Substitutions in a nanobody against an Acinetobacter protein

The starting design is a 124-residue nanobody directed at a signal peptide-containing protein from Acinetobacter, and the modeling finds no convincing way to seat it there. All structures and binding effects here are computed, and none has been tested at the bench.

Target sequence: MPFKMLLLVSIISVNLTACSTTPTNPNAPTVLEQHKNISAEPSTKHNLAKLIKQTDNCVIEFTGNFETGKATEHWIFKGDQLISAFSNVDAEVENKQTVFDPKDAEKLKNFNSLKNNFKASNLEKCN

Starting binder: EVQLLESGGGEVQPGGSLRLSCAASGFTYDSDFMSWYRQAPGKQREWVSTILYAGLTFYAESVKGRFTISRDNAKNTLYLQMSSLRAEDTAVYYCARNDPETFSGSGGELELVWGQGTLVTVKP

In silico complex, binder last:
């Protein structure tokens, strides 16, 4: 029973609560933006999407909670290029990591849909 | 042929520490992942931690704050520093990496290459 994490982006987040924590290490990863409960397929109980800036790239981290467990996806990219992506499923029946092919057309479509949840001004920092 | 060789397992008291190593042969590149998994007796293999080539780290909730993954890209070696070990950490620990030469066959997913494992026993 593979969990297929299809993300359909349809709603701009209304909760822009910025809990800005400035790390003491300027090279430490920084959360640029986050959104709760974005539109996703399959339906989630609760979800959270974060845009994270690293020294030379960015990561979108998506965590979805389901009736049967939790999945966390990591989408690593620079500019418009998806570099790598993977998911981790923690379910009572199965714990599994799935590594996504970053050149696969369906994965790129999902990645681009997920990126559309974030402000262009923050995505520009990922160039 | 890609090979992964784990070492550093053994017996330890609760609260103790161990450092696991995984020597990898083969190609290293920007999208390369290295991961630790573990399999306790009678359970399914579970993900523990992942590190990317650039050093970004990810952890399962059960090990956050206790385990630290690292890699030495020059030596093509993966490490897992385990601290505050508990009986439930008893397992065979496997290192894994994505195989960049394997074409994804179904759903755009890549296959993993696995080591043979190293046993960690935390005494009751």
């Amino acid at each position: 029973m593979p969990f297929k994490m299809l993300l359909l982006v349809s709603i701009i987040s209304v909760n822009l609560t910025a809990c800005s924590t400035t790390p003491t290490n300027p090279n430490a990863p920084t959360v640029l933006e986050q959104h709760k409960n974005i539109s996703a397929e399959p339906s989630t109980k609760h979800n959270l999407a974060k845009l994270i800036k690293q020294t030379d790239n960015c990561v979108i981290e998506f965590t979805g909670n389901f009736e049967t467990g939790k999945a966390t996806e990591h989408w690593i990219f620079k500019g418009d290029q998806l570099i790598s992506a993977f998911s981790n499923v923690d379910a009572e029946v199965e714990n599994k990591q799935t590594v996504f092919d970053p050149k696969d057309a369906e994965k790129l479509k999902n990645f681009n849909s997920l990126k559309n949840n974030f402000k262009a001004s923050n995505l520009e920092k990922c160039n | 042929e890609v090979q992964l060789l784990e070492s550093g397992g053994g017996e330890v008291q609760p609260g103790g520490s161990l450092r696991l190593s995984c020597a990898a042969s083969g190609f290293t590149y920007d999208s390369d992942f290295m991961s630790w998994y573990r399999q306790a007796p009678g359970k399914q293999r579970e993900w523990v931690s992942t590190i990317l080539y650039a050093g970004l780290t990810f952890y399962a909730e059960s090990v956050k704050g206790r385990f630290t993954i690292s890699r030495d890209n020059a030596k093509n070696t993966l490490y897992l520093q385990m601290s505050s070990l508990r009986a439930e950490d008893t397992a065979v620990y496997y290192c894994a990496r994505n195989d960049p030469e394997t074409f994804s066959g179904s759903g755009g997913e890549l296959e993993l290459v696995w080591g043979q494992g190293t046993l960690v026993t935390v005494k009751p």

Numbering is sequential along each chain, with no antibody scheme. Each candidate is built on, and compared with, the parent sequence, meaning the best design so far.

The first candidate carries S31Y and F33L in CDR1, and is predicted to be a roughly equivalent binder. Neither it nor the start docks convincingly, so there are no contacts to compare. The start remains the parent sequence.

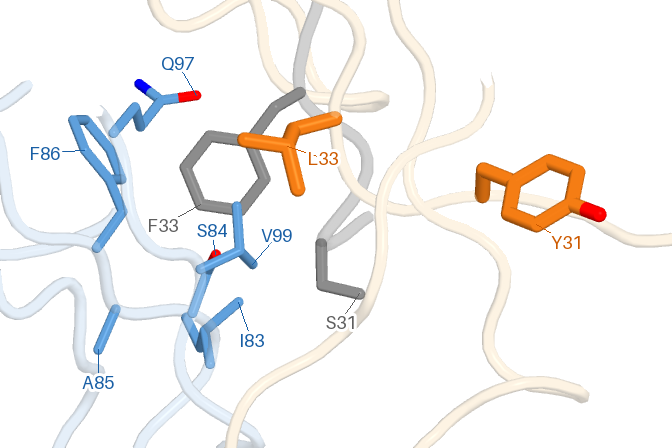
S31Y and F33L near target Ile83, Ser84, Phe86 and Val99, with old side chains gray, new ones orange and target residues blue. These views use one predicted model apiece and draw its polar contacts as dashes; the text goes by what most predictions agree on, which may be fewer bonds.

For S35E, also in CDR1, the predicted call is reduced binding. A small hydroxyl side chain becomes a longer, charged one, but without a reliable placement the structures cannot explain the loss.

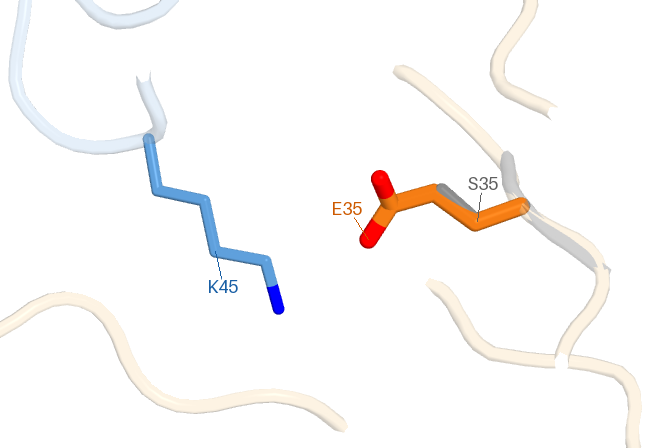
S35E near target Lys45, with the old binder laid onto the new pose.

If the binder takes S31G and G107K, its complex is expected to form far more readily. It now has a definite seat, with the Gly31 backbone hydrogen bonding to target Ser84, while binder Lys107 in CDR3 only grazes the target's own Lys107. Losing a side chain may let CDR1 approach the target strand, though this pair cannot apportion the credit. Both substitutions enter the parent sequence.

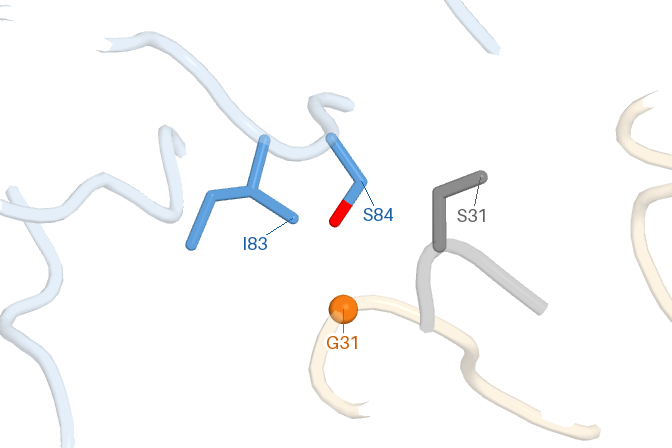
S31G beside target Ile83 and Ser84.

The verdict on F33V is greatly reduced predicted binding. Binder Phe33 lies against target Ser84, Phe86 and Val99, and with valine the docking becomes uncertain. A short branched side chain probably cannot cover this largely hydrophobic patch as the ring does.

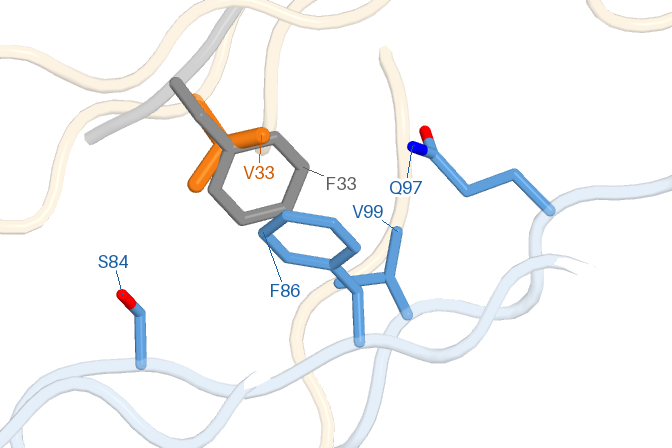
F33V laid onto the earlier pose, with target Ser84, Phe86, Gln97 and Val99.

The G31Q candidate is modeled as a badly impaired binder. Gln31 holds no stable contact, so the backbone bond to target Ser84 goes, and binder Tyr29 leaves target Ile83. Binder Lys107 gains a backbone hydrogen bond to target Lys107, and binder Asp30 no longer sits near target Asp56, but apparently neither compensates. This single substitution suggests that the glycine itself matters.

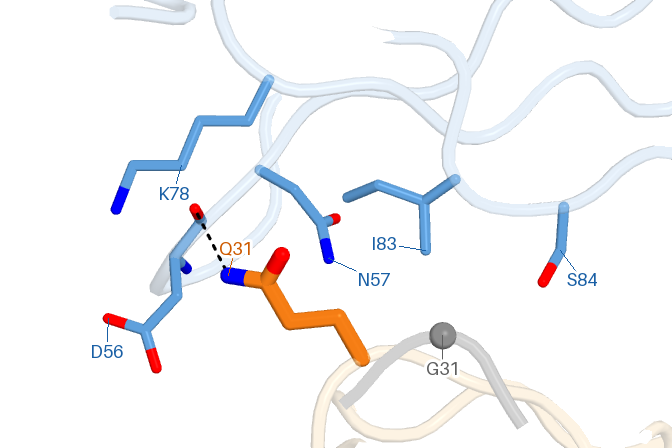
G31Q with target Asp56, Asn57, Ile83 and Ser84.

With G31N and E109F together, the predicted call is much weaker binding. Asn31 rests on target Ile83 instead of bonding to Ser84, and binder Tyr29 again loses Ile83. In CDR3, Phe109 keeps the glutamate's contact with target Thr98 and adds Phe100, while binder Leu56 picks up target Val59 and a backbone bond to Gln54. The CDR1 disturbance plausibly outweighs these additions, although either substitution could contribute.

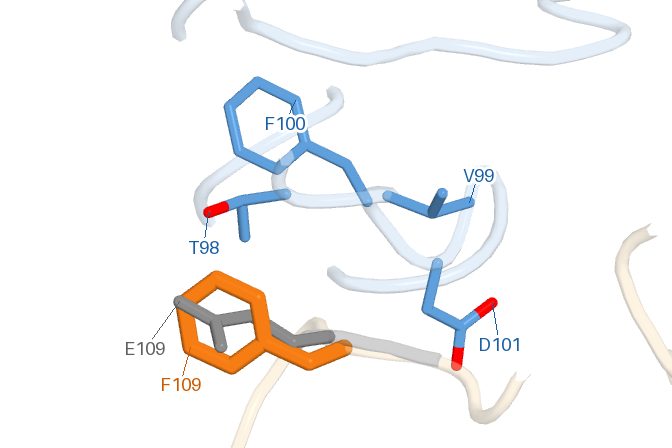
E109F alongside target Thr98, Val99, Phe100 and Asp101.

If the binder undergoes D30S, the complex is predicted to form more readily. Asp30 in CDR1 places a negative charge close to target Asp56. Serine removes that likely repulsion, and the position now makes a backbone hydrogen bond to Asn57 in a target loop. D30S joins the parent sequence.

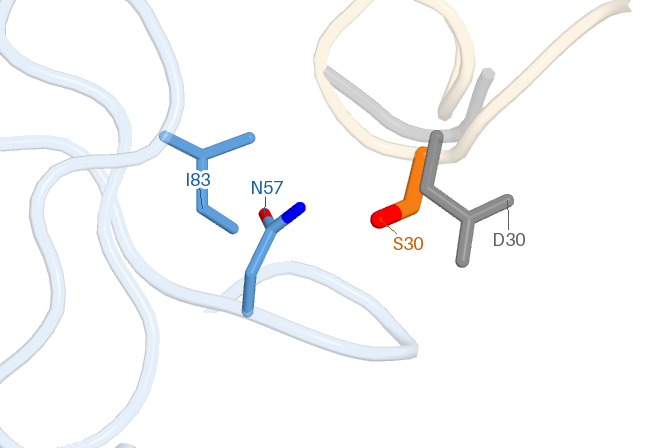
D30S with target Asn57 and Ile83.

The computed verdict on G31Y is sharply reduced binding. Tyr31 finds no lasting partner, and three CDR1 contacts disappear together: position 31 to target Ser84, Tyr29 to target Ile83, and Ser30 to target Asn57. As with glutamine and asparagine, a side chain here seems incompatible with the loop's close approach or its backbone shape.

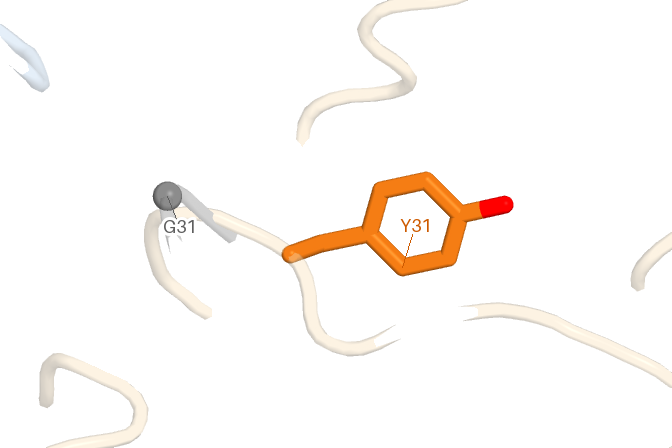
G31Y with the old binder laid onto the new pose, and no target residue near enough to draw.

The candidate with D99P and L110G, both in CDR3, is predicted to be a far poorer binder, and it cannot be placed reliably. Binder Asp99 has no consistent target contact, but Leu110 pairs backbone to backbone with target Val99 and leans on Val99 and Asp101. Glycine removes that side chain and may loosen the pairing, while proline could separately distort the loop.

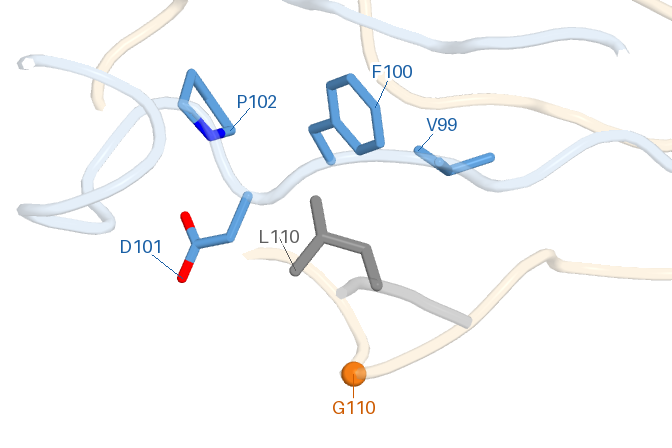
L110G laid onto the earlier pose, beside target Val99 through Pro102.

For S104P with L110V, the predicted call is a large loss of binding. Binder position 104 just brushes target Asp101 before and after, and Val110 retains the leucine's backbone bond and both packing partners. The contacts do not explain this result.

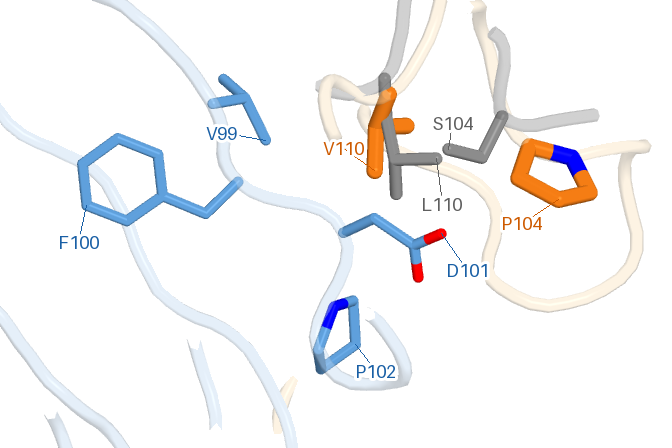
S104P and L110V with target Val99, Phe100, Asp101 and Pro102.

If the binder takes A54H and S104H, the complex is expected to form far less readily. Ala54 in CDR2 touches target Gln54, and histidine extends this to Thr55 and hydrogen bonds to Asp56. Binder His104, like the serine, only skims target Asp101. Elsewhere, framework Glu61 stops packing against target Asp90, so the added bulk may disturb the fit, but the cause is unclear.

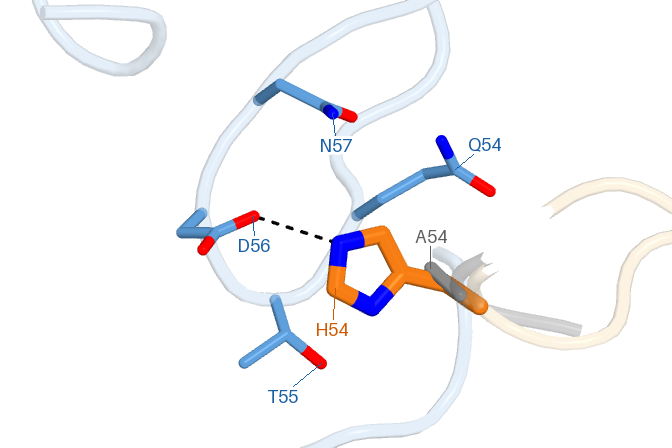
A54H near target Gln54, Thr55, Asp56 and Asn57.

The verdict on S35T with E109K is much weaker predicted binding, with no dependable docking. In the parent sequence, Ser35 hydrogen bonds to target Gln97 and Glu109 lies against target Thr98. Threonine's extra methyl might crowd the first site, or the charge reversal might upset the second.

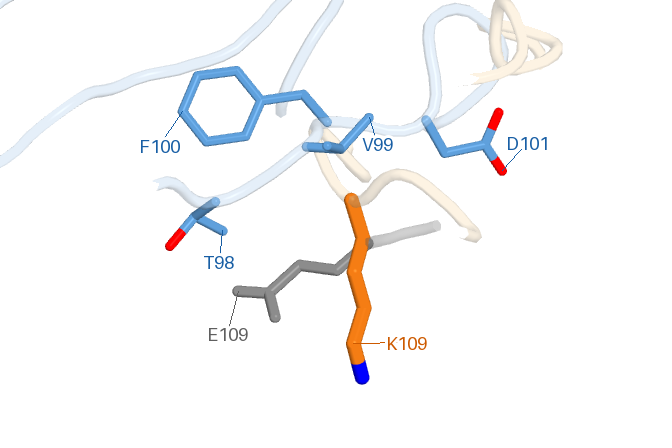
E109K laid onto the earlier pose, beside target Thr98 through Asp101.

The candidate combining L56W and E109L is modeled as a severely impaired binder. Leu56 in CDR2 contacts target Pro29 and Gln54. Tryptophan keeps Pro29, gives up Gln54 and reaches target Val31, Ile52 and Glu61, hydrogen bonding to that glutamate. Binder Leu109 still meets target Thr98. However, framework Trp47 and Glu61 lose their packing against target Gln97 and Asp90 respectively, suggesting that local gains come at the expense of the framework's fit.

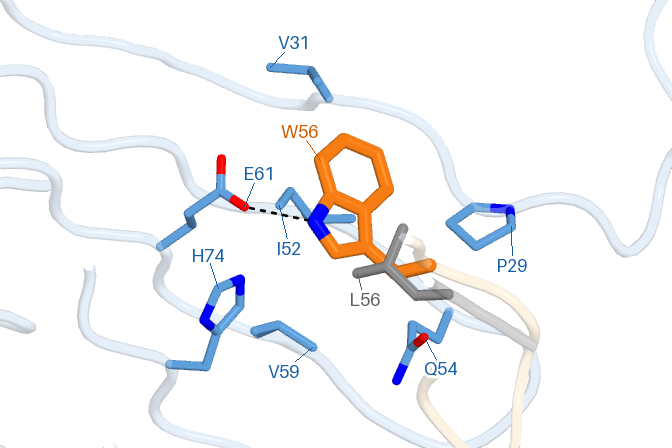
L56W among target Pro29, Val31, Ile52, Gln54 and Glu61.

With L52I and L110F, the predicted call is greatly reduced binding. Binder Leu52 nestles against target Ile76 and Phe86, whereas Ile52 scarcely reaches Ser84. Binder Phe110 still touches target Val99 but loses the backbone pairing and the Asp101 contact. The nanobody shifts, gaining contacts through its Gln44, Arg45 and Phe58 while shedding those of residues 29 to 31. Shape, beyond hydrophobicity alone, seems to matter at one or both leucines.

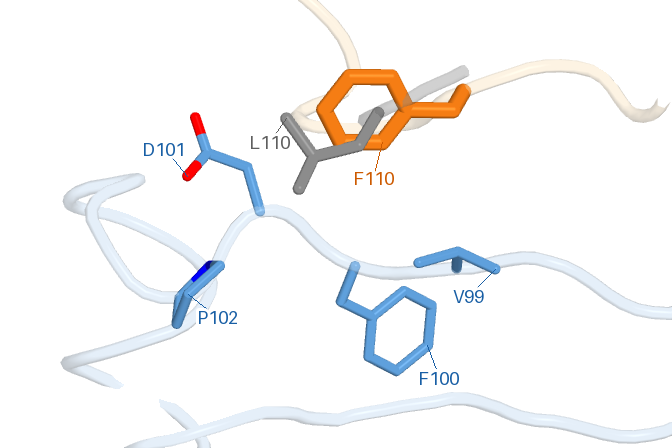
L110F beside target Val99, Phe100, Asp101 and Pro102.

If the binder undergoes S35L and G108K, the complex is predicted to form far less readily, and its arrangement becomes uncertain. Leucine cannot replace the serine's hydrogen bond to target Gln97. Binder Gly108 pairs with the backbone of target Asp101, a geometry that lysine may not suit. Either loss could be responsible.

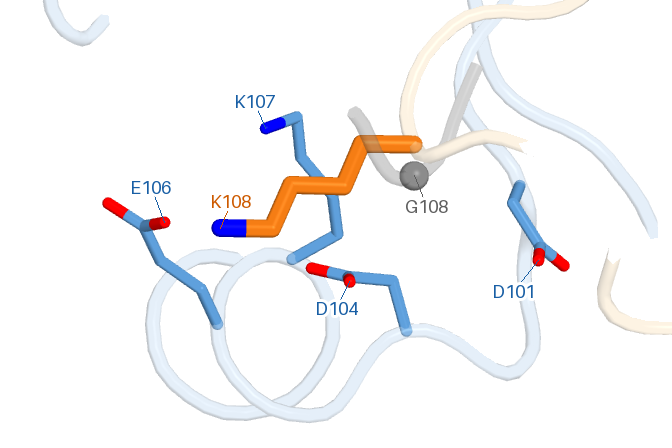
G108K laid onto the earlier pose, with target Asp101, Asp104, Glu106 and Lys107.

The best design overall carries D30S, S31G and G107K. It has a confidently modeled interface and is predicted to bind far better than the start.

Final binder: EVQLLESGGGEVQPGGSLRLSCAASGFTYSGDFMSWYRQAPGKQREWVSTILYAGLTFYAESVKGRFTISRDNAKNTLYLQMSSLRAEDTAVYYCARNDPETFSGSKGELELVWGQGTLVTVKP

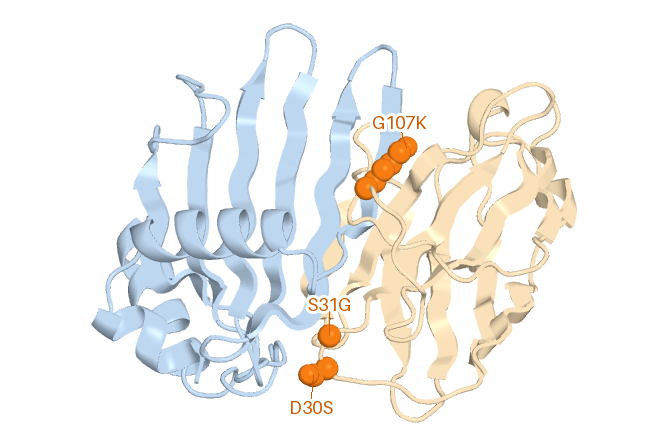
The final complex, with the target pale blue, the binder pale orange and side chains that differ from the start as orange spheres.

The predictions favor a binder that lies closely across the target's strands. In CDR1, that means glycine at 31 beside target Ser84, a small neutral residue at 30, and aromatic rings at 29 and 33 over target Ile83, Phe86 and Val99. Binder Leu52 and Phe58 add hydrophobic cover around target Phe86, while the hydroxyl-bearing Ser35, Tyr37 and Thr50 hydrogen bond to target Gln97, with framework Trp47 packed alongside. In CDR3, Gly108 and Leu110 pair with the target backbone at Asp101 and Val99.

The evidence is clearest at binder positions 30, 31 and 33, where the predictions argue against a negative charge, an added side chain and loss of the ring, respectively. They also favor keeping Ser35, Leu52, Gly108 and Leu110, though mostly on the evidence of paired substitutions. Extra bulk at binder positions 54, 56 or 109 deserves caution, since the candidates that gain contacts there lose others and are predicted to bind much less well.